# Reworking a nanobody against an AfsR/SARP family regulator

The surface covered by this nanobody lay mainly on two helical stretches of an AfsR/SARP family transcriptional regulator from Mycobacterium ulcerans. Exposed leucines sat there among arginines, glutamines and glutamates.

Target sequence, possibly a single domain of the protein: GRPYSAINELEELATEHPYHEPLWVPLITAYYVAERQLDALNACRQLTRSLAEDLGIAPGPTIRALQEQILRQEPPNVTEAAQLHAHRTIAALQKL

Starting nanobody: EVQLVESGGGLVQAGGSLRLSCVASGIDISDSALAWYRQPPGNERDWVATIDDDYTIYADSVKGRFTVSRDNAKNTLYLQMNSLEPEDTATYYCWDLFNKIWGQGTLVTVSS

Predicted complex (target, then binder):
């Protein structure tokens, strides 16, 4: 489905822009919606380590909330807003 | 084969403390996210706490009283339970989020 196509594009973009949290949010969300909980958690771990080690900062509240939702094994709270944010992020990056 | 074995449950007076252990085999717990759940008599399992790497989160009902931790050298997950209340009476289970394996459970009874 569409989440799987978006995942491939988001993975490539996150590799190119490893500290850009607005890319990681839709990527982690897409993993979680696709029932790829391990990939979602590993993405959280990777981003957190990169931000801490390279920039000396913690992830923002959106990433932290996603991580907690996944760790509590709550059903994915996929809203139209979250899906629309992913599309907007991809569209904005493709214009560059 | 992945197995999780809980121990440390028992009967304790209200206000007391217990430490539960969950020994894992077939996996390295440092590579997984692990959780404690509890099932009060006649009720469904409720989430208690989760540890992933060095990040811990707790249910509101146990914050400040329970501490989850792990010892990677012993491949063991712990739950330190302080200030126990009768409402904490339940069978406690450990859960491996990645491998989706439950332990067999250990019973905690808190008496008034």
């Amino acid at each position: 489905g569409r989440p799987y196509s978006a995942i491939n594009e988001l993975e490539e973009l996150a590799t190119e822009h490893p500290y850009h949290e607005p890319l990681w949010v839709p990527l982690i969300t897409a993993y979680y919606v696709a029932e790829r909980q391990l990939d979602a958690l590993n993405a959280c771990r990777q981003l957190t380590r990169s931000l801490a080690e390279d920039l000396g900062i913690a992830p923002g509240p959106t990433i932290r909330a996603l991580q907690e939702q996944i760790l509590r094994q709550e059903p994915p709270n996929v809203t139209e807003a979250a899906q629309l944010h992913a599309h907007r992020t991809i569209a904005a990056l493709q214009k560059l | 084969e992945v197995q999780l074995v809980e121990s440390g449950g028992g009967l304790v007076q209200a206000g007391g403390s217990l430490r539960l252990s969950c020994v894992a085999s077939g996996i390295d717990i440092s590579d997984s996210a692990l959780a404690w759940y509890r099932q009060p008599p006649g009720n469904e399992r409720d989430w208690v706490a989760t540890i992933d790497d060095d990040y811990t989160i707790y249910a509101d009902s146990v914050k400040g009283r329970f501490t989850v931790s792990r010892d990677n050298a012993k491949n063991t997950l712990y739950l330190q339970m302080n200030s126990l209340e009768p409402e904490d009476t339940a069978t406690y289970y450990c859960w491996d989020l990645f491998n989706k394996i439950w332990g067999q459970g250990t019973l905690v009874t808190v008496s008034s």

All structures and binding outcomes described here were predicted by computation, and none was measured in an assay. Residues are numbered sequentially along each chain, without an antibody numbering scheme. In each round a script made one replacement in the parent, meaning the best nanobody so far.

## Round 1: Ile57Val

Computed binding went down with Ile57Val in CDR2, and the parent was kept. Ile57 had rested against the target's Glu68, Leu71 and Arg72. Valine is one methyl group smaller, so it may have covered that patch less well, but the variant gave no reliable binding pose in which to check this.

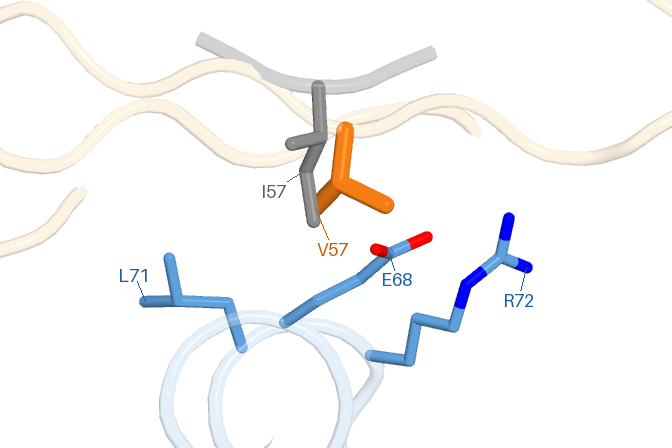
Ile57Val near target Glu68, Leu71 and Arg72, with the old side chain in gray, the new one in orange and target residues in blue. The close-ups each come from a single predicted structure, whose polar contacts are dashed; the text counts only contacts that most of the models share.

## Round 2: Asp52Thr

Asp52Thr, also in CDR2, was predicted to be severely damaging and was discarded. The aspartate had formed a salt bridge with target Arg45 while touching target Leu71. With threonine, the nanobody could not be placed with confidence. The replacement probably gave up the charge pairing without adding enough nonpolar surface to compensate.

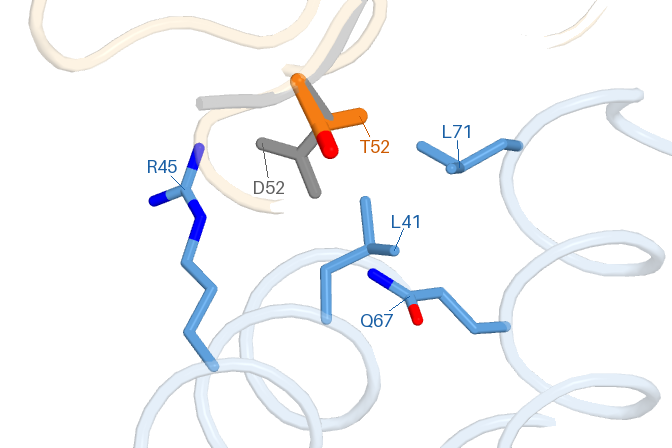
Asp52Thr laid onto the parent's pose, beside target Leu41, Arg45, Gln67 and Leu71.

## Round 3: Asp53Glu

The modelled interaction got stronger with Asp53Glu, and this variant became the parent. Both the old and the new CDR2 side chain formed a salt bridge with target Arg49. Glutamate carries the same charge one methylene farther out, which may have let it meet the arginine with less strain.

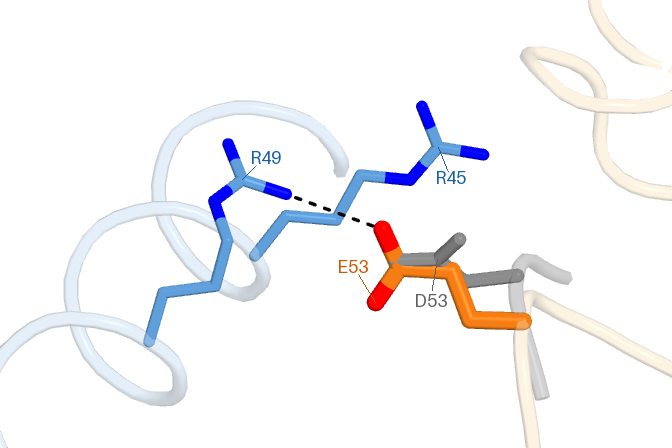
Asp53Glu with target Arg45 and Arg49.

## Round 4: Ala33Pro

Ala33Pro in CDR1 left computed binding about level and was not adopted. Alanine had only grazed the target's Leu41, Arg45 and Leu71, whereas proline settled against both leucines. Meanwhile, binder Leu97 lost its contact with target Leu71, so the gain and the loss may have cancelled.

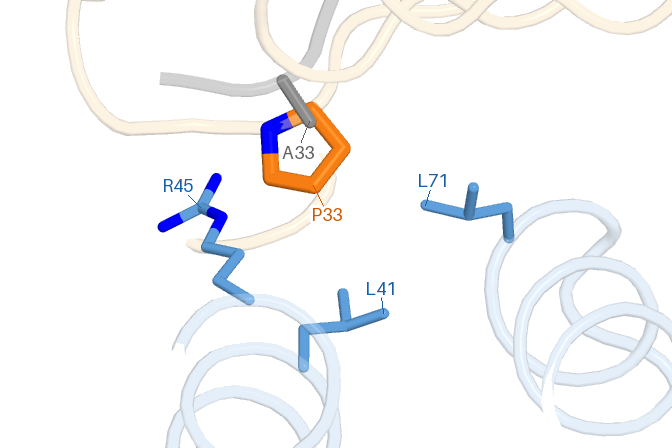
Ala33Pro beside target Leu41, Arg45 and Leu71.

## Round 5: Glu53Gly

With Glu53Gly the modelled interaction got weaker, so glutamate stayed. Glycine has no side chain to maintain the salt bridge to target Arg49, and no dependable pose emerged. Either the missing charge or a more flexible CDR2 backbone could have been responsible.

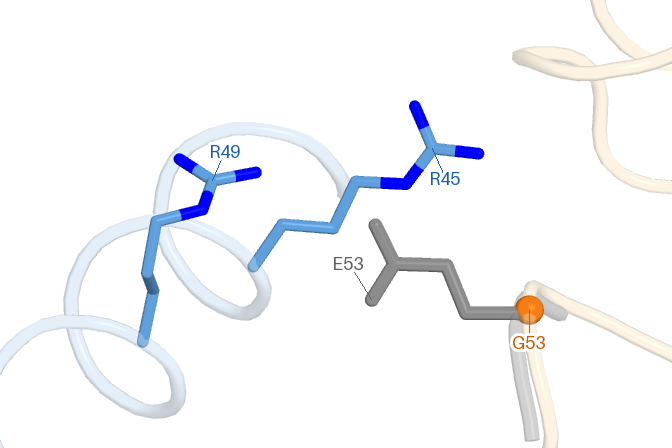
Glu53Gly near target Arg45 and Arg49.

## Round 6: Asp52Trp

Computed binding went up sharply with Asp52Trp, which was carried forward. In place of the aspartate's salt bridge to target Arg45 and contact with target Leu71, tryptophan lay against the target's Leu41, Arg45, Gln67 and Leu71. An indole is broad enough to cover leucines and the aliphatic stems of polar residues together, and spanning both helical stretches this way probably outweighed the lost charge pair.

Other contacts shifted too. Binder Phe98 reached target Gln37, and binder Lys100 gained a salt bridge to target Glu35 and a hydrogen bond to its backbone. Binder Glu53 lost its bridge to target Arg49, while binder Tyr55 lost its contact with target Arg64 and its hydrogen bond to target Glu68.

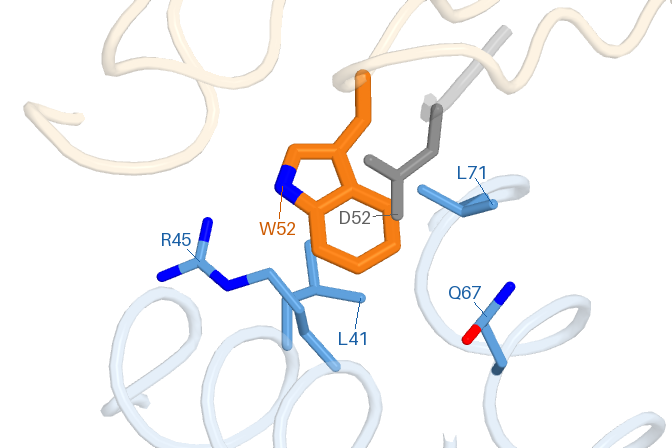
Asp52Trp among target Leu41, Arg45, Gln67 and Leu71.

## Round 7: Ile57Val

Tried on the current parent, Ile57Val was predicted to be advantageous and was kept. Valine held on to the target's Leu71 and Arg72 but no longer reached its Glu68. In the binder's framework, Tyr37 gained a hydrogen bond to target Gln73, Trp47 came against that same glutamine, and Asp60 formed a salt bridge with target Arg72.

The same replacement had lowered computed binding in round 1, before the binder carried Glu53 and Trp52. In the new setting, a smaller side chain may have allowed the framework to settle closer. A rejected replacement can deserve another try once its neighbours have changed.

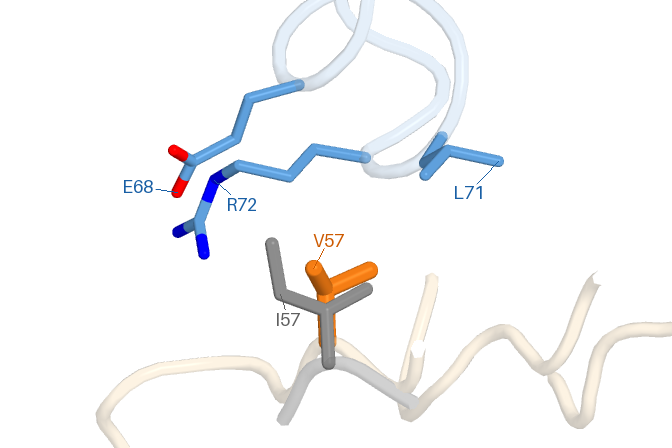
Ile57Val alongside target Glu68, Leu71 and Arg72.

## Round 8: Tyr55Arg

Tyr55Arg in CDR2 weakened the modelled interaction and was dropped. Tyrosine had lain against the target's Gln67 and Leu71. Arginine kept the leucine contact, hydrogen-bonded to the glutamine and added a salt bridge with target Glu68. Exposed polar pairs compete with water, so these were perhaps worth less than the aromatic ring's packing.

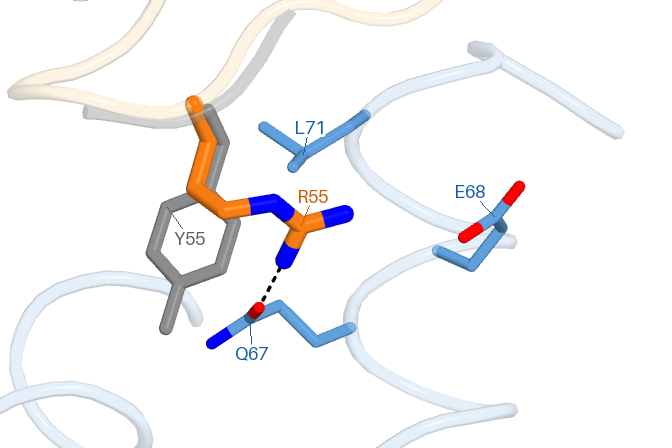
Tyr55Arg with target Gln67, Glu68 and Leu71.

## Round 9: Tyr58Thr

Tyr58Thr was predicted to be tolerated, with no real gain, and the parent stayed. This CDR2 position hydrogen-bonded to target Arg72 through its backbone both before and after, which likely explains why the side chain mattered little.

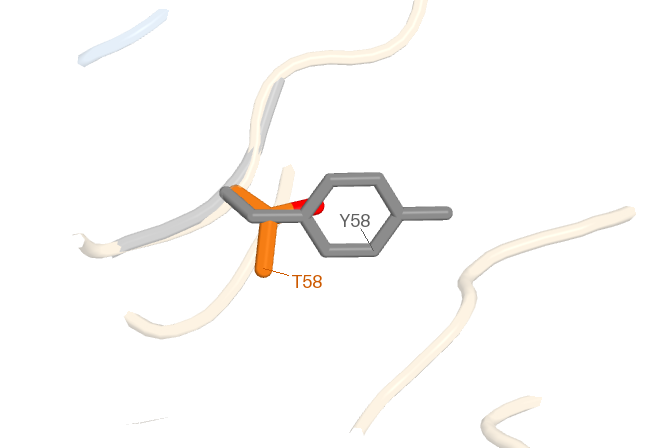
Tyr58Thr, with no target residue close enough to be drawn.

## Round 10: Trp52Glu

Computed binding fell steeply with Trp52Glu, so tryptophan was retained. Its ring had covered the target's Leu41, Arg45, Gln67 and Leu71, and the variant had no trustworthy pose. An acid could in principle pair with the arginine, but that apparently could not substitute for broad packing.

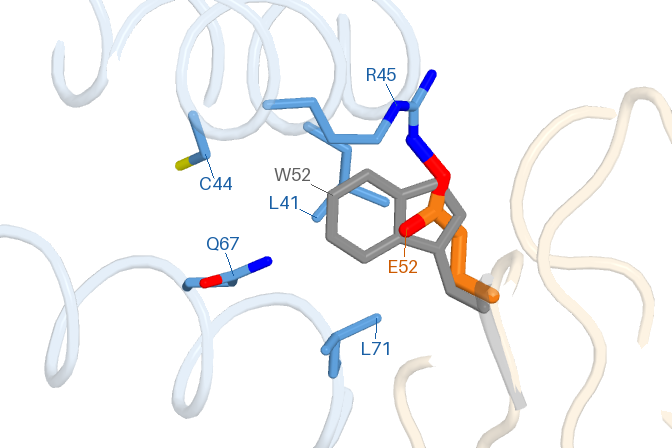
Trp52Glu among target Leu41, Cys44, Arg45, Gln67 and Leu71.

## Round 11: Thr50Asp

The CDR2 replacement Thr50Asp was predicted to be highly damaging and was rejected. Threonine had both touched target Leu71 and hydrogen-bonded to its backbone. No convincing complex was obtained with aspartate. A carboxylate cannot donate a hydrogen bond as a hydroxyl does, and burying its charge beside a leucine was probably costly.

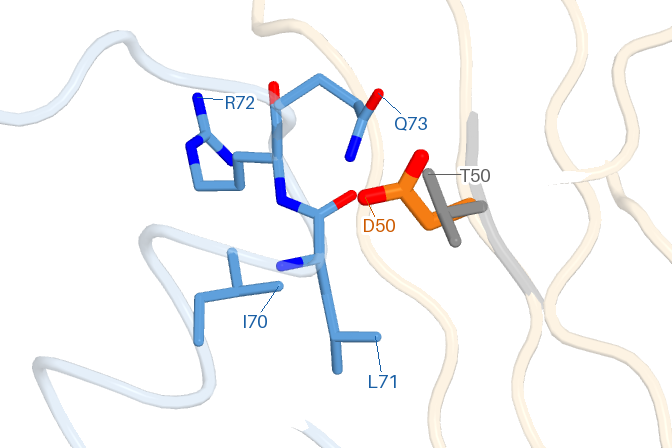
Thr50Asp superimposed on the parent's pose, near target Ile70, Leu71, Arg72 and Gln73.

## Round 12: Tyr55Leu

Tyr55Leu sent computed binding down, and the parent was unchanged. Leucine still touched target Leu71 but lacked the tyrosine's contact with target Gln67. Together with the arginine result, this suggested that a flat ring suited the spot better than either a charged or a branched aliphatic chain.

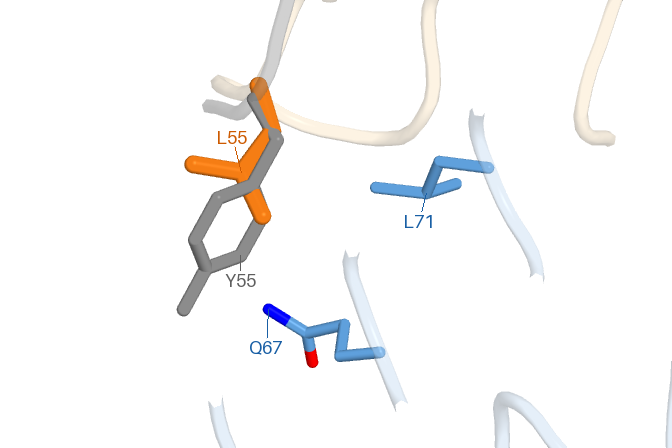
Tyr55Leu beside target Gln67 and Leu71.

## Round 13: Val57Asp

The modelled interaction became much weaker with Val57Asp, which was set aside. Valine had sat against the target's Leu71 and Arg72, while the variant's placement was uncertain. Despite the nearby positive charge, this position seemed to need a nonpolar side chain.

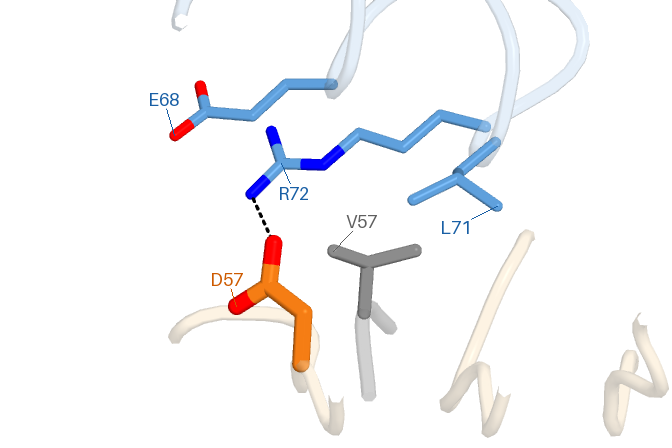
Val57Asp near target Glu68, Leu71 and Arg72.

## Round 14: Trp52Ile

Trp52Ile caused a large drop in computed binding and was not kept. No reliable pose remained to compare with the tryptophan's contacts at target Leu41, Arg45, Gln67 and Leu71. Hydrophobicity alone was apparently insufficient, since isoleucine is nonpolar but lacks the indole's reach and flat face.

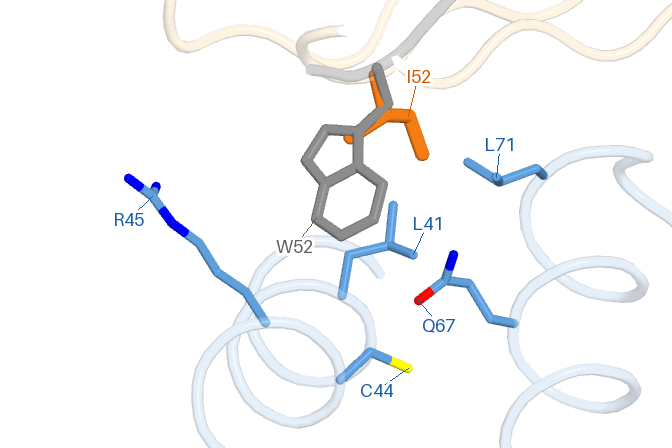
Trp52Ile laid onto the parent's pose, with target Leu41, Cys44, Arg45, Gln67 and Leu71.

## Round 15: Trp95Tyr

In CDR3, Trp95Tyr left the modelled interaction essentially unchanged and was not taken up. In this parent, tryptophan only brushed target Gln73, and tyrosine made similarly faint contact with target Gln37 and Gln73. Neither ring appeared to contribute much directly.

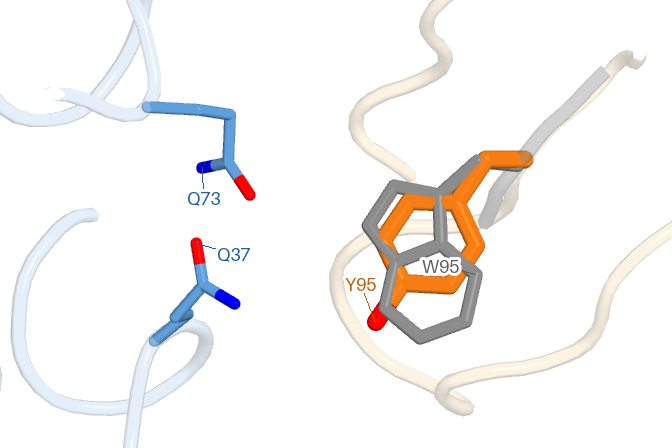
Trp95Tyr with target Gln37 and Gln73.

## Round 16: Thr50Leu

Computed binding went far down with Thr50Leu, so threonine stayed. Leucine has no hydroxyl to preserve the hydrogen bond to the backbone of target Leu71, and the variant could not be positioned reliably. With both aspartate and leucine faring badly, the site probably called for a small, neutral hydrogen-bond donor.

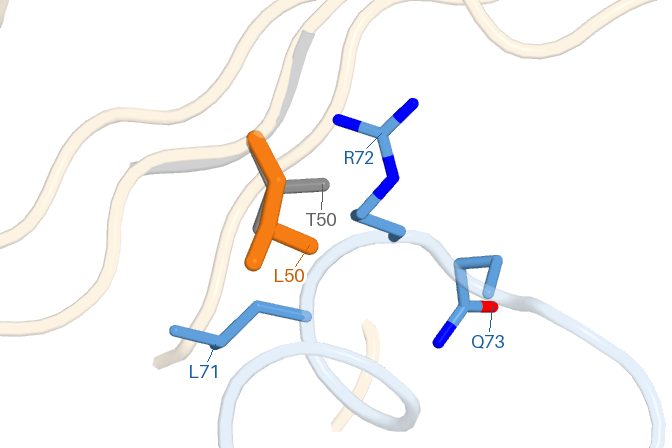
Thr50Leu overlaid on the parent's pose, beside target Leu71, Arg72 and Gln73.

## Round 17: Leu97Met

Leu97Met in CDR3 was predicted to be tolerated but no better, and leucine remained. Leucine had touched target Gln73, and methionine reached the target's Gln37 and Leu41 as well. The contacts did not explain why the wider reach brought no benefit.

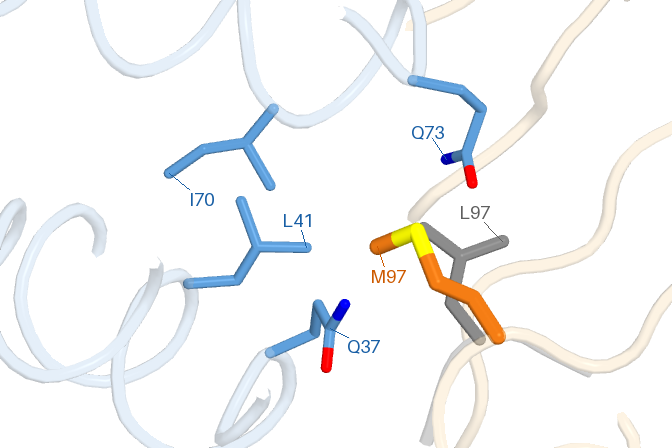
Leu97Met among target Gln37, Leu41, Ile70 and Gln73.

## Round 18: Phe98Leu

Phe98Leu made the modelled interaction far weaker and was rejected. This CDR3 phenylalanine had covered the target's Gln37, Leu38 and Leu41, of which leucine reached only Leu38. The smaller side chain probably left much of that helical face uncovered.

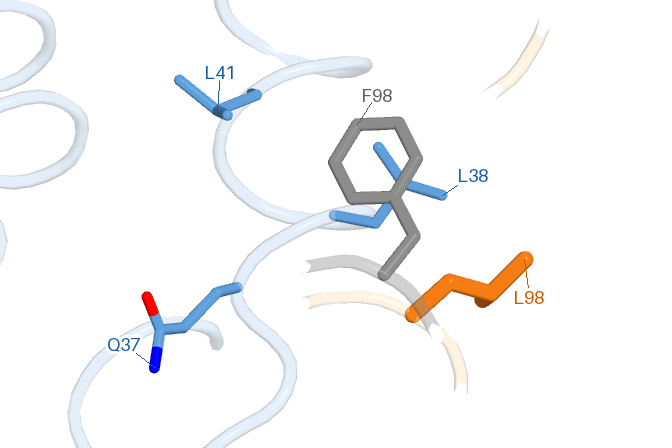
Phe98Leu beside target Gln37, Leu38 and Leu41.

## The resulting design

The best design was the parent established in round 7, carrying Asp52Trp, Asp53Glu and Ile57Val. Its computed binding was far better than that of the starting nanobody, and its interface was predicted with confidence.

Final nanobody: EVQLVESGGGLVQAGGSLRLSCVASGIDISDSALAWYRQPPGNERDWVATIWEDYTVYADSVKGRFTVSRDNAKNTLYLQMNSLEPEDTATYYCWDLFNKIWGQGTLVTVSS

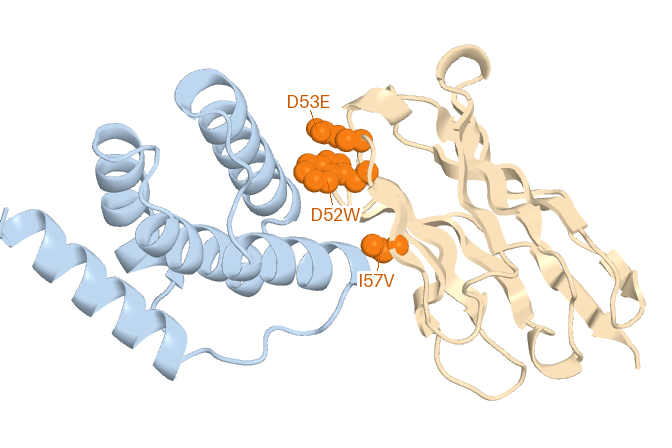
The whole final complex, with the target in pale blue, the binder in pale orange and the side chains that differ from the start as orange spheres.

## What this target wants from a binder

The predictions favored broad aromatic cover over the target's exposed leucines. Binder Trp52 spanned target Leu41 and Leu71, binder Phe98 covered target Leu38 and Leu41, and binder Tyr55 lay over target Gln67 and Leu71. Around target Leu71 they also favored two compact binder residues: Thr50, with its hydrogen bond to the target backbone, and a nonpolar residue at 57, where valine beat isoleucine only in the parent carrying Trp52 and Glu53.

Polar contacts surrounded this core. Glutamate was the preferred residue tried at binder position 53, and it paired with target Arg45 in the final model. Target Arg72 was held by binder Asp60 and the backbone of binder Tyr58, target Gln73 by binder Tyr37, and the backbone of target Glu35 by binder Lys100. Binder positions 33, 58, 95 and 97 each tolerated the one alternative tried.

The predictions argued against replacing the binder's rings at 52, 55 and 98 with aliphatic or charged side chains, putting an acid at 50 or 57, or exchanging Thr50 for a bulkier nonpolar residue. On this surface, they did not favor giving up aromatic packing to gain a salt bridge.